The target was cytochrome b-c1 complex subunit 7.

Target sequence: MAYLIPRILSQRSETAARQLFKMNGYNRYGFYHDDLIGGYNNTINPTVAEAYRRLLIDKPEEHDQRVYRALRASQLKIRKEILPEDQWTTYEEDMTKGRYLQPYLRQIEEEEREKARFAVEE

Starting minibinder sequence: SKELEEVLKAFAALIKDYEKFLKEDGEKAKKSPEAREEFEEDADEWRFEMKQFADKIKELANQ

In silico complex, binder last:
């Protein structure tokens, strides 16, 4: 679903992936891909909210860094500015650190699948 | 332009990736309802990415 890294990521050529990253533009605000899954109000989506709750428990510094990135980007967007280029998120960072929420989203999706299966099967 | 050339090259690469996906994952989709559902979700993601390239090409072509 829209919350998970598409499975096609591993099938997609490096050339296409890098160009998509350039075209998206969120790196100019210092965002990671996963920062954008919940938008401003990630508590509206219960799956995303639960993922961040698990992140806070497991890795509180990474959770706090996401909060900081969101605050910084909000100020930039209000002023219609972007970061200096030497501070932009790199493709390599985004493909690694930028996927920090995915383990939790995959856990939650699997748990929901199991609940649905047990409800049907008894 | 140089930017348009780079976008077109990357789009050609994505199209080849999509063709391989249709062939290989399309066959897997016949094996179970779960595989079919995954295939349809993945196909939506491929189409979304292709749309982003198409939109960018239109933008650059209007310059």

All structures and effects on binding were computed estimates, and none was tested by experiment.

Relative to the starting binder, swapping glutamate 5 to alanine, leucine 14 to histidine and lysine 56 to arginine seemed in the model to favor complex formation. On the binder's first helix, position 5 made no lasting contact either way, and His14 lay against the target's Arg12 and Ala16 as leucine had. On the second helix, Arg56 kept the contact with target Met23. The gains appeared nearby, where binder Gln52 hydrogen-bonded to target Asn24 and binder Phe53 reached target Ala16. No single swap could be credited. This mutant became the parent, the design on which further swaps were made.

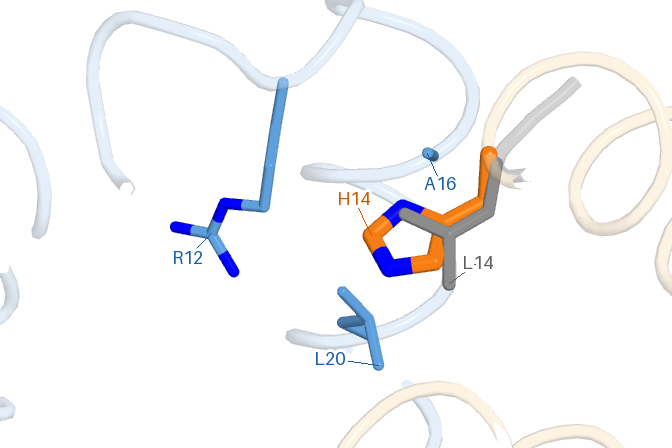
Leucine 14 to histidine, with the old side chain in gray, the new one in orange and target Arg12, Ala16 and Leu20 in blue. Dashes in these pictures mark polar contacts in a single prediction; the text goes by what most predictions agree on, which may be fewer bonds.

Predicted affinity after swapping glutamate 38 to leucine and methionine 50 to glutamine stood above that of the parent. Both sites lay on the second helix. Position 38 only grazed target Arg7 before and after, and position 50 stayed clear of the target. Binder His14 lost target Arg12, and binder Phe53 lost target Ala16, so the contacts did not explain the gain. This mutant became the parent.

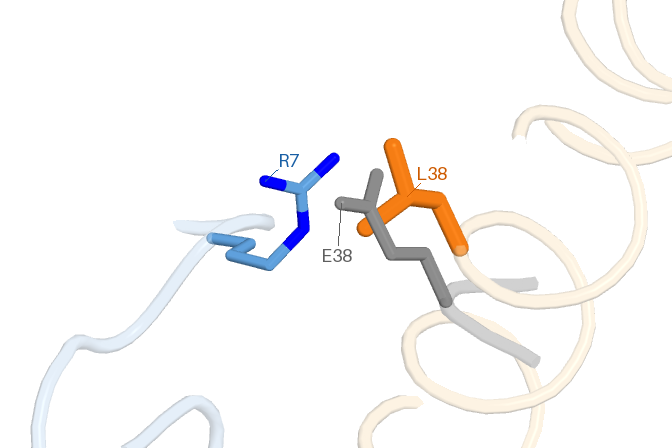
Glutamate 38 to leucine, beside target Arg7.

Swapping histidine 14 to threonine and arginine 56 to methionine probably impaired binding severely. Met56 still met target Met23, but the shorter Thr14 hardly reached target Ala16. Binder Asp42, Trp46 and Gln52 lost their respective contacts with target Ile8, Arg12 and Asn24, despite new packing elsewhere. A small, branched residue may have filled position 14 poorly. The parent was kept.

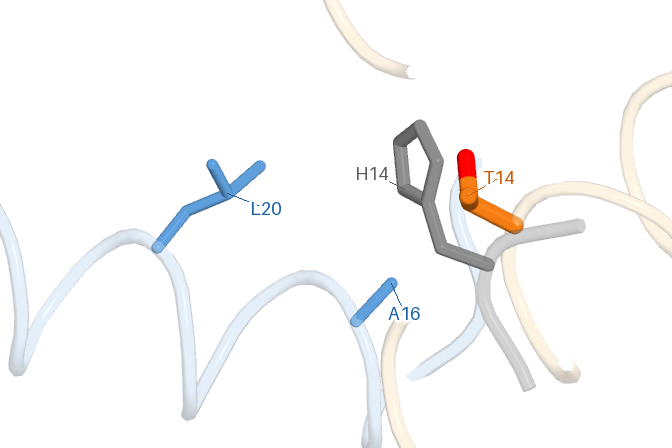
Histidine 14 to threonine, near target Ala16 and Leu20.

With valine 7 to methionine, aspartate 17 to tryptophan and leucine 38 to tyrosine, the binder was predicted to underperform the parent. The larger residues all touched more of the target: Met7 added Met23, Trp17 added Gln11, and Tyr38 rested on Ile5 and Arg7. However, binder Asp17 had hydrogen-bonded to both the side chain and backbone of target Ser13, and tryptophan made neither bond. Extra packing apparently could not repay that loss, and the swaps were dropped.

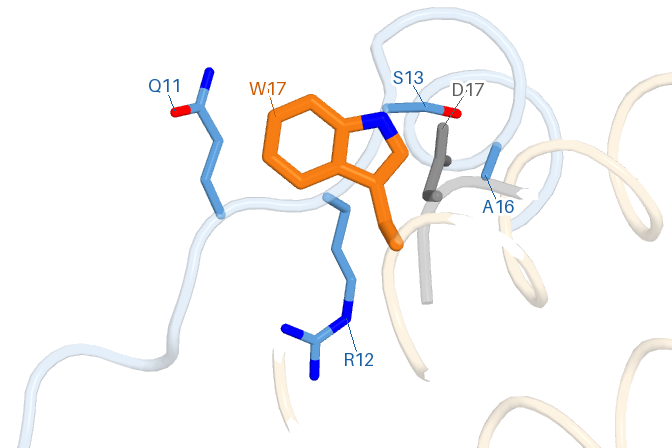
Aspartate 17 to tryptophan, among target Gln11, Arg12, Ser13 and Ala16.

One would have expected the mutant with histidine 14 to valine and phenylalanine 21 to histidine to bind far more weakly than the parent. It could not be placed reliably on the target. In the parent, His14 had rested on target Ala16, while Phe21 only brushed target Gln11. Valine, like threonine, is short and branches near the backbone, which suggested a shared problem at position 14, although neither was tested alone. The parent stayed.

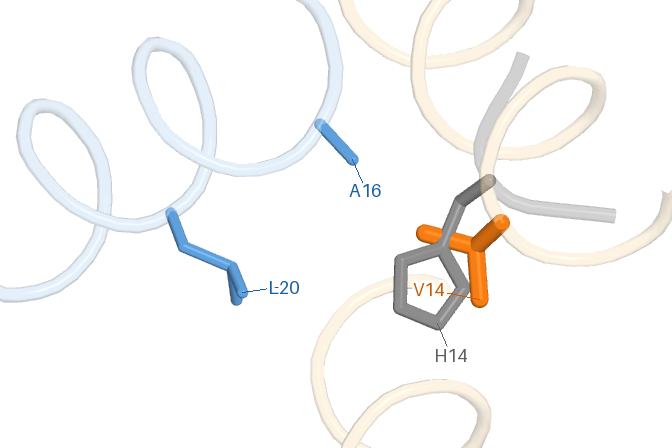
Histidine 14 to valine, near target Ala16 and Leu20.

Relative to the parent, glutamate 45 to isoleucine, phenylalanine 53 to histidine and arginine 56 to tyrosine seemed in the model to leave complex formation about unchanged. Position 45 moved from target Ile8 to Ala2. His53 lost target Gln19 but kept Leu20 and Met23, and Tyr56 also lay on that methionine. This greasy patch apparently accepted other flat rings. The swaps were not carried forward.

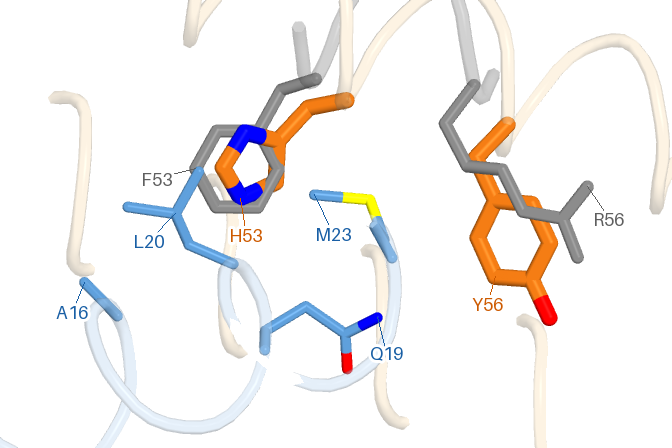
Phenylalanine 53 to histidine and arginine 56 to tyrosine, with target Ala16, Gln19, Leu20 and Met23.

Computed affinity after glutamate 45 to valine and tryptophan 46 to tyrosine stood roughly level with that of the parent. Val45 preserved the packing on target Ile8, so an acid seemed dispensable there. Tyr46 kept target Ile8 and Arg12, gave up Gln11 and added a hydrogen bond to Arg12, perhaps an even trade. The parent was retained.

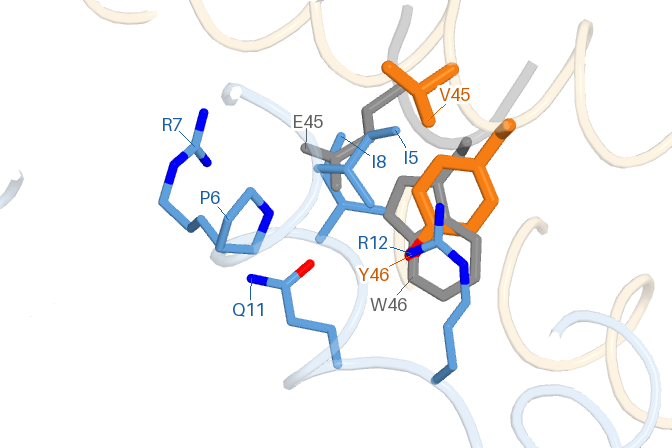
Tryptophan 46 to tyrosine and glutamate 45 to valine, along target Ile5, Pro6, Arg7, Ile8, Gln11 and Arg12.

Swapping aspartate 17 to glutamate and glutamate 45 to arginine probably impaired binding greatly. Glu17 preserved the hydrogen bonds to target Ser13, but Arg45 left target Ile8 for Leu9. Binder Asp42 and Trp46 also lost their packing on Ile8. A long cation may have unsettled this arginine-bearing target loop, though the longer acid at 17 could have contributed. Neither swap was kept.

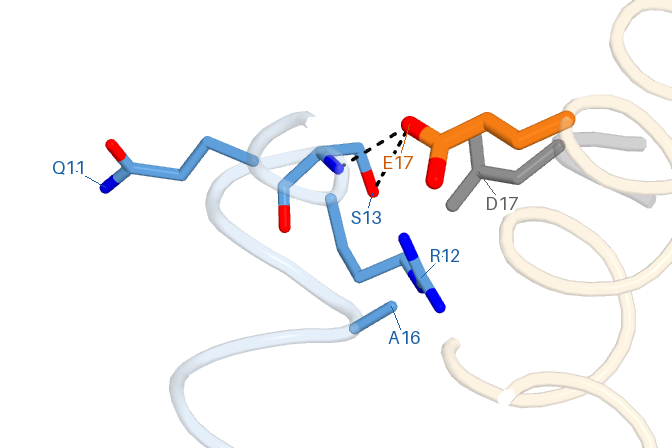
Aspartate 17 to glutamate, among target Gln11, Arg12, Ser13 and Ala16.

With aspartate 25 to asparagine and glutamate 41 to arginine, the binder was predicted to outperform the parent. Position 25 remained at the fringe of target Gln11. Glu41, on the second helix, had only skimmed target Ala2, whereas Arg41 formed a salt bridge with target Glu109. That pairing plausibly outweighed the nearby positive charge of target Arg7, although the swap was not isolated. This mutant became the parent.

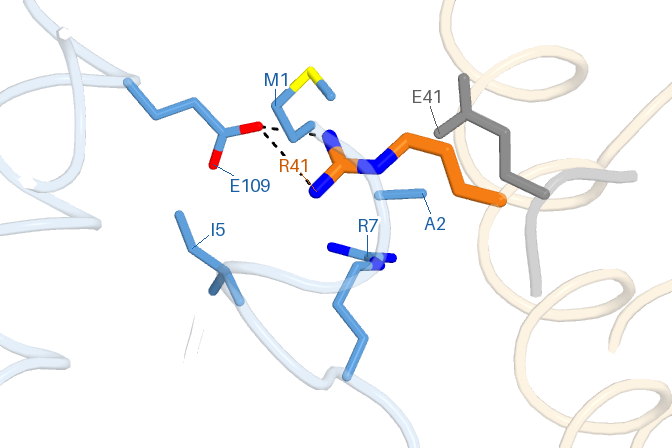
Glutamate 41 to arginine, with target Met1, Ala2, Ile5, Arg7 and Glu109.

The mutant with aspartate 17 to lysine and leucine 38 to glutamine was expected to bind much more weakly than the parent. No dependable complex emerged. Lysine put a positive charge beside target Arg12 and removed the carboxylate that had held Ser13, a likely liability. Glutamine replaced a leucine that by then lay against target Arg7. The parent stayed.

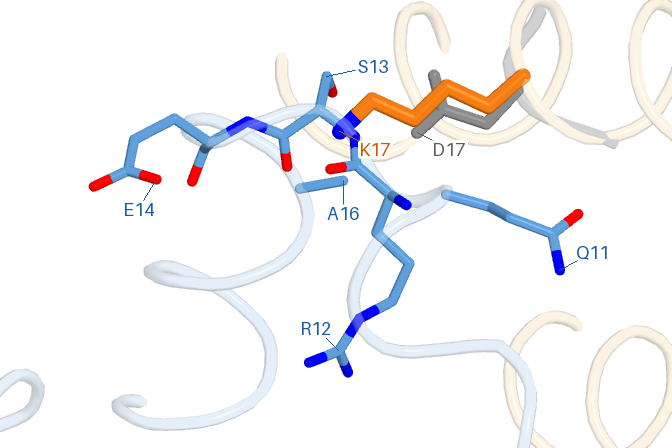
Aspartate 17 to lysine, overlaid on the parent's pose near target Gln11, Arg12, Ser13, Glu14 and Ala16.

Relative to the parent, alanine 10 to threonine and glutamine 52 to asparagine seemed in the model to strongly disfavor complex formation. The mutant's placement was uncertain. Ala10 had sat against Thr15 and Gln19 on a target helix, perhaps with little room to spare. Gln52 had touched target Leu20 and bonded to Asn24, which a shorter amide might not reach. Both swaps were dropped.

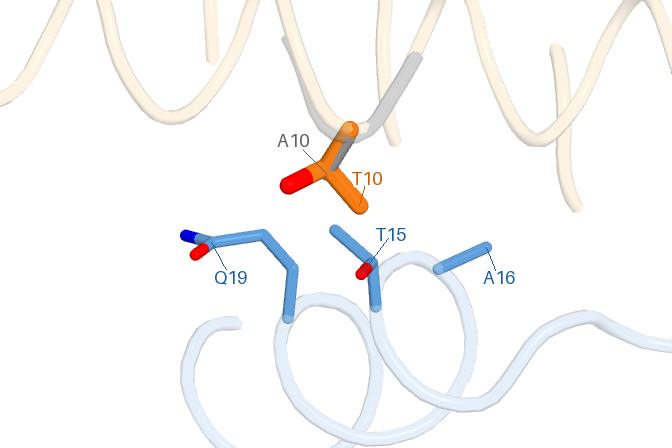
Alanine 10 to threonine, superposed on the parent's pose beside target Thr15, Ala16 and Gln19.

Modeled affinity after asparagine 25 to glutamate and phenylalanine 53 to tyrosine stood below that of the parent. Glu25 made no lasting target contact. Tyr53 kept target Leu20 and Met23 and hydrogen-bonded to the backbone of Ala16, but lost Gln19, while binder His14 came away from target Ala16. The added hydroxyl may have displaced useful packing. The parent was kept.

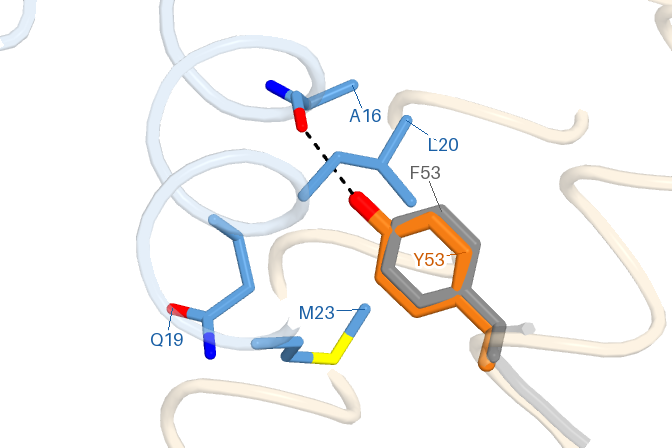
Phenylalanine 53 to tyrosine, with target Ala16, Gln19, Leu20 and Met23.

Swapping arginine 41 to isoleucine, glutamate 45 to arginine and glutamate 49 to aspartate probably impaired binding. Asp49 retained the salt bridge to target Arg12 and the contact with Leu20, but Ile41 lost the bridge to target Glu109. In this parent, Glu45 had lain on target Tyr3, Pro6 and Ile8 and bonded to the Arg7 backbone. Arg45 again turned to target Leu9, and binder Asp42 and Trp46 again lost Ile8, strengthening the suspicion against arginine there. The mutant was set aside.

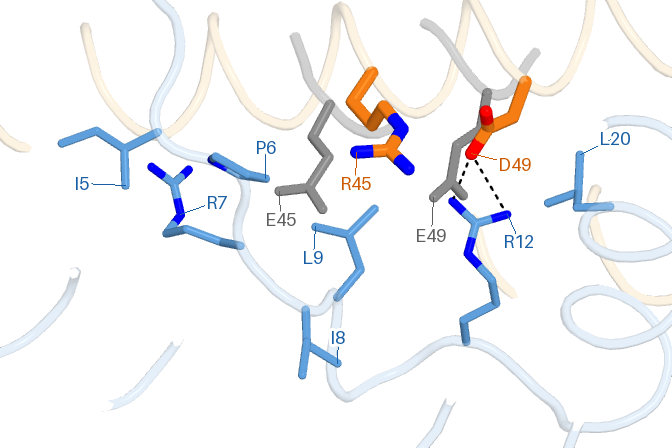
Glutamate 45 to arginine and glutamate 49 to aspartate, with target Ile5 through Leu9, Arg12 and Leu20.

With aspartate 17 to glutamate and phenylalanine 53 to tyrosine, the binder was predicted to fall far short of the parent. No trustworthy arrangement was found. Each swap had already appeared in a mutant predicted to be weaker. Lengthening the residues facing target Ser13 and Leu20 may have spoiled the fit at both sites. The parent remained.

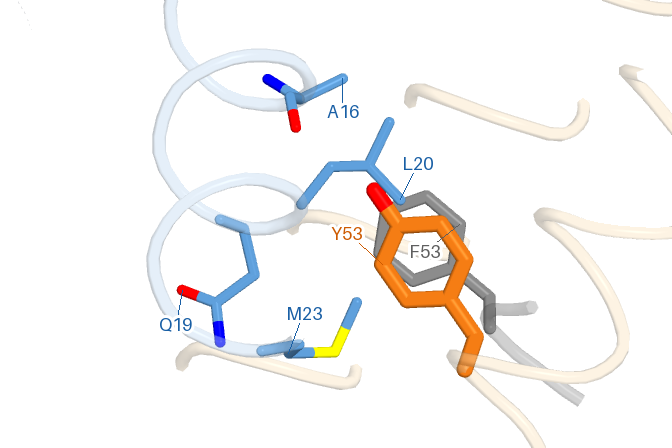
Phenylalanine 53 to tyrosine, near target Ala16, Gln19, Leu20 and Met23.

One would have expected the mutant with valine 7 to asparagine, alanine 10 to histidine and phenylalanine 53 to leucine to bind far less tightly than the parent. Its position on the target was unresolved. All three original residues had packed around target Gln19. Added polarity at 7, bulk at 10 or loss of the ring at 53 could each have been responsible. None was kept.

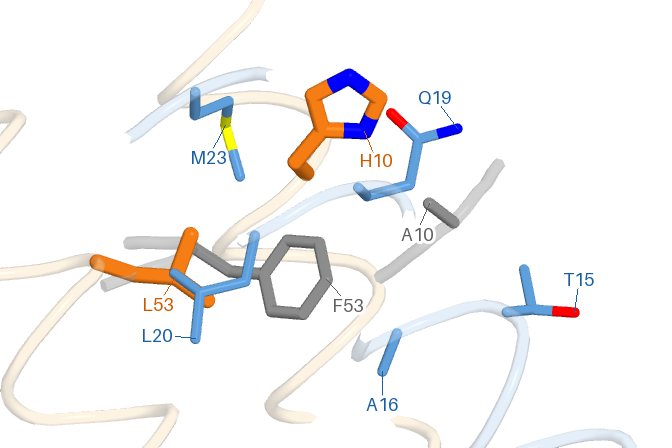
Phenylalanine 53 to leucine and alanine 10 to histidine, with target Thr15, Ala16, Gln19, Leu20 and Met23.

Relative to the parent, phenylalanine 21 to methionine and phenylalanine 53 to proline seemed in the model to heavily disfavor complex formation. There was no convincing binding mode. Proline removed the ring covering target Gln19, Leu20 and Met23, and probably disturbed the second helix. Phe21 had scarcely met target Gln11 but might have supported the binder's fold. The parent stayed.

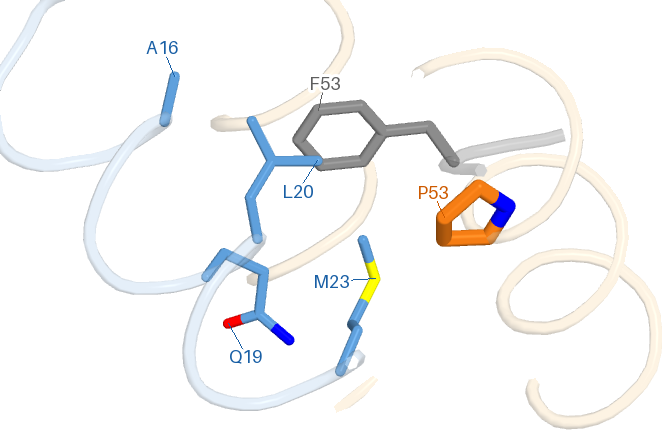
Phenylalanine 53 to proline, laid onto the parent's pose near target Ala16, Gln19, Leu20 and Met23.

Predicted affinity after leucine 38 to serine and glutamate 49 to lysine stood far below that of the parent. The complex could not be modeled with confidence. Lysine reversed the charge that had paired with target Arg12, likely turning attraction into repulsion, and serine offered less surface to target Arg7. The swaps were discarded.

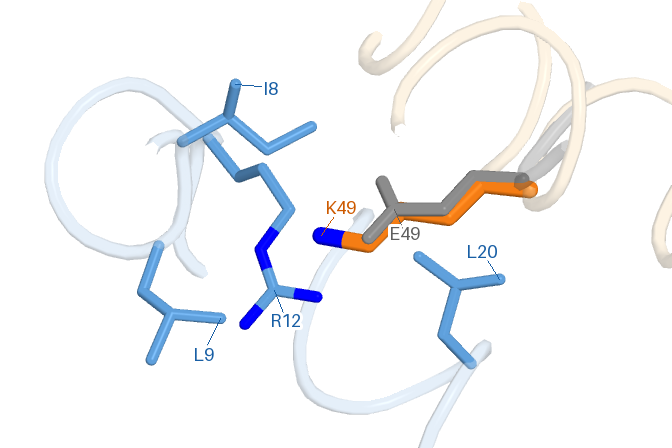
Glutamate 49 to lysine, overlaid on the parent's pose with target Ile8, Leu9, Arg12 and Leu20.

Swapping leucine 38 to phenylalanine and arginine 41 to phenylalanine probably impaired binding. Phe38 left target Arg7 for Leu4 and Arg113, and Phe41 covered target Leu4, Ile5 and Pro6. The salt bridges from binder position 41 to target Glu109 and from binder Asp42 to target Arg7 both disappeared. Aromatic packing apparently did not replace those charge pairs, and the parent was kept.

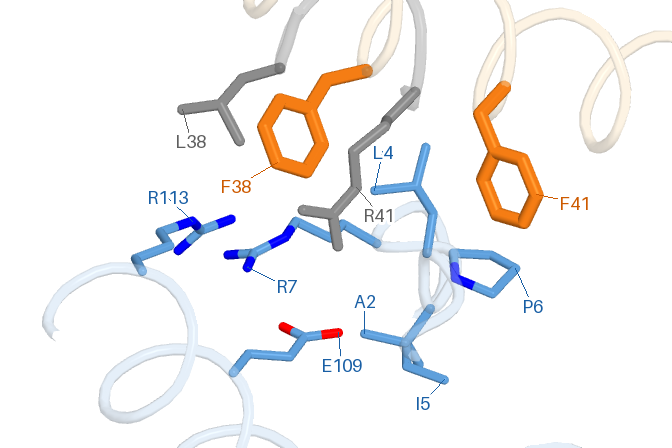
Arginine 41 to phenylalanine and leucine 38 to phenylalanine, with target Ala2, Leu4 through Arg7, Glu109 and Arg113.

The best design overall carried Ala5, His14, Asn25, Leu38, Arg41, Gln50 and Arg56. It had a confidently modeled interface and was predicted to bind far better than the start.

Final sequence: SKELAEVLKAFAAHIKDYEKFLKENGEKAKKSPEARELFERDADEWRFEQKQFADRIKELANQ

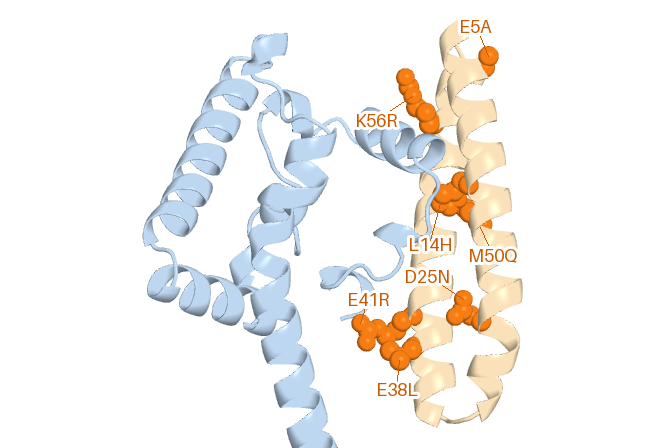
The final complex, with the target in pale blue, the binder in pale orange and side chains that differ from the start as orange spheres.

Along the target's N-terminal loop, the predictions favored binder Asp17 to hydrogen-bond with Ser13, acids at binder positions 42 and 49 to pair with Arg7 and Arg12, and tryptophan or tyrosine at 46 against Ile8. Binder position 45 tolerated glutamate or a branched hydrophobic residue, and binder Arg41 supplied a partner for target Glu109. Along the adjoining target helix, they favored binder Val7 and a small Ala10 at Gln19, binder His14 at Ala16, binder Gln52 reaching Asn24, and binder Phe53 and Arg56 over the patch formed by Leu20 and Met23.

Since swaps always came in groups, the warnings were inferences. The predictions weighed against positive charge at binder positions 17, 45 and 49, short branched residues at 14, larger residues at 10, tyrosine or proline at 53, and trading hydrogen bonds or salt bridges for bulk.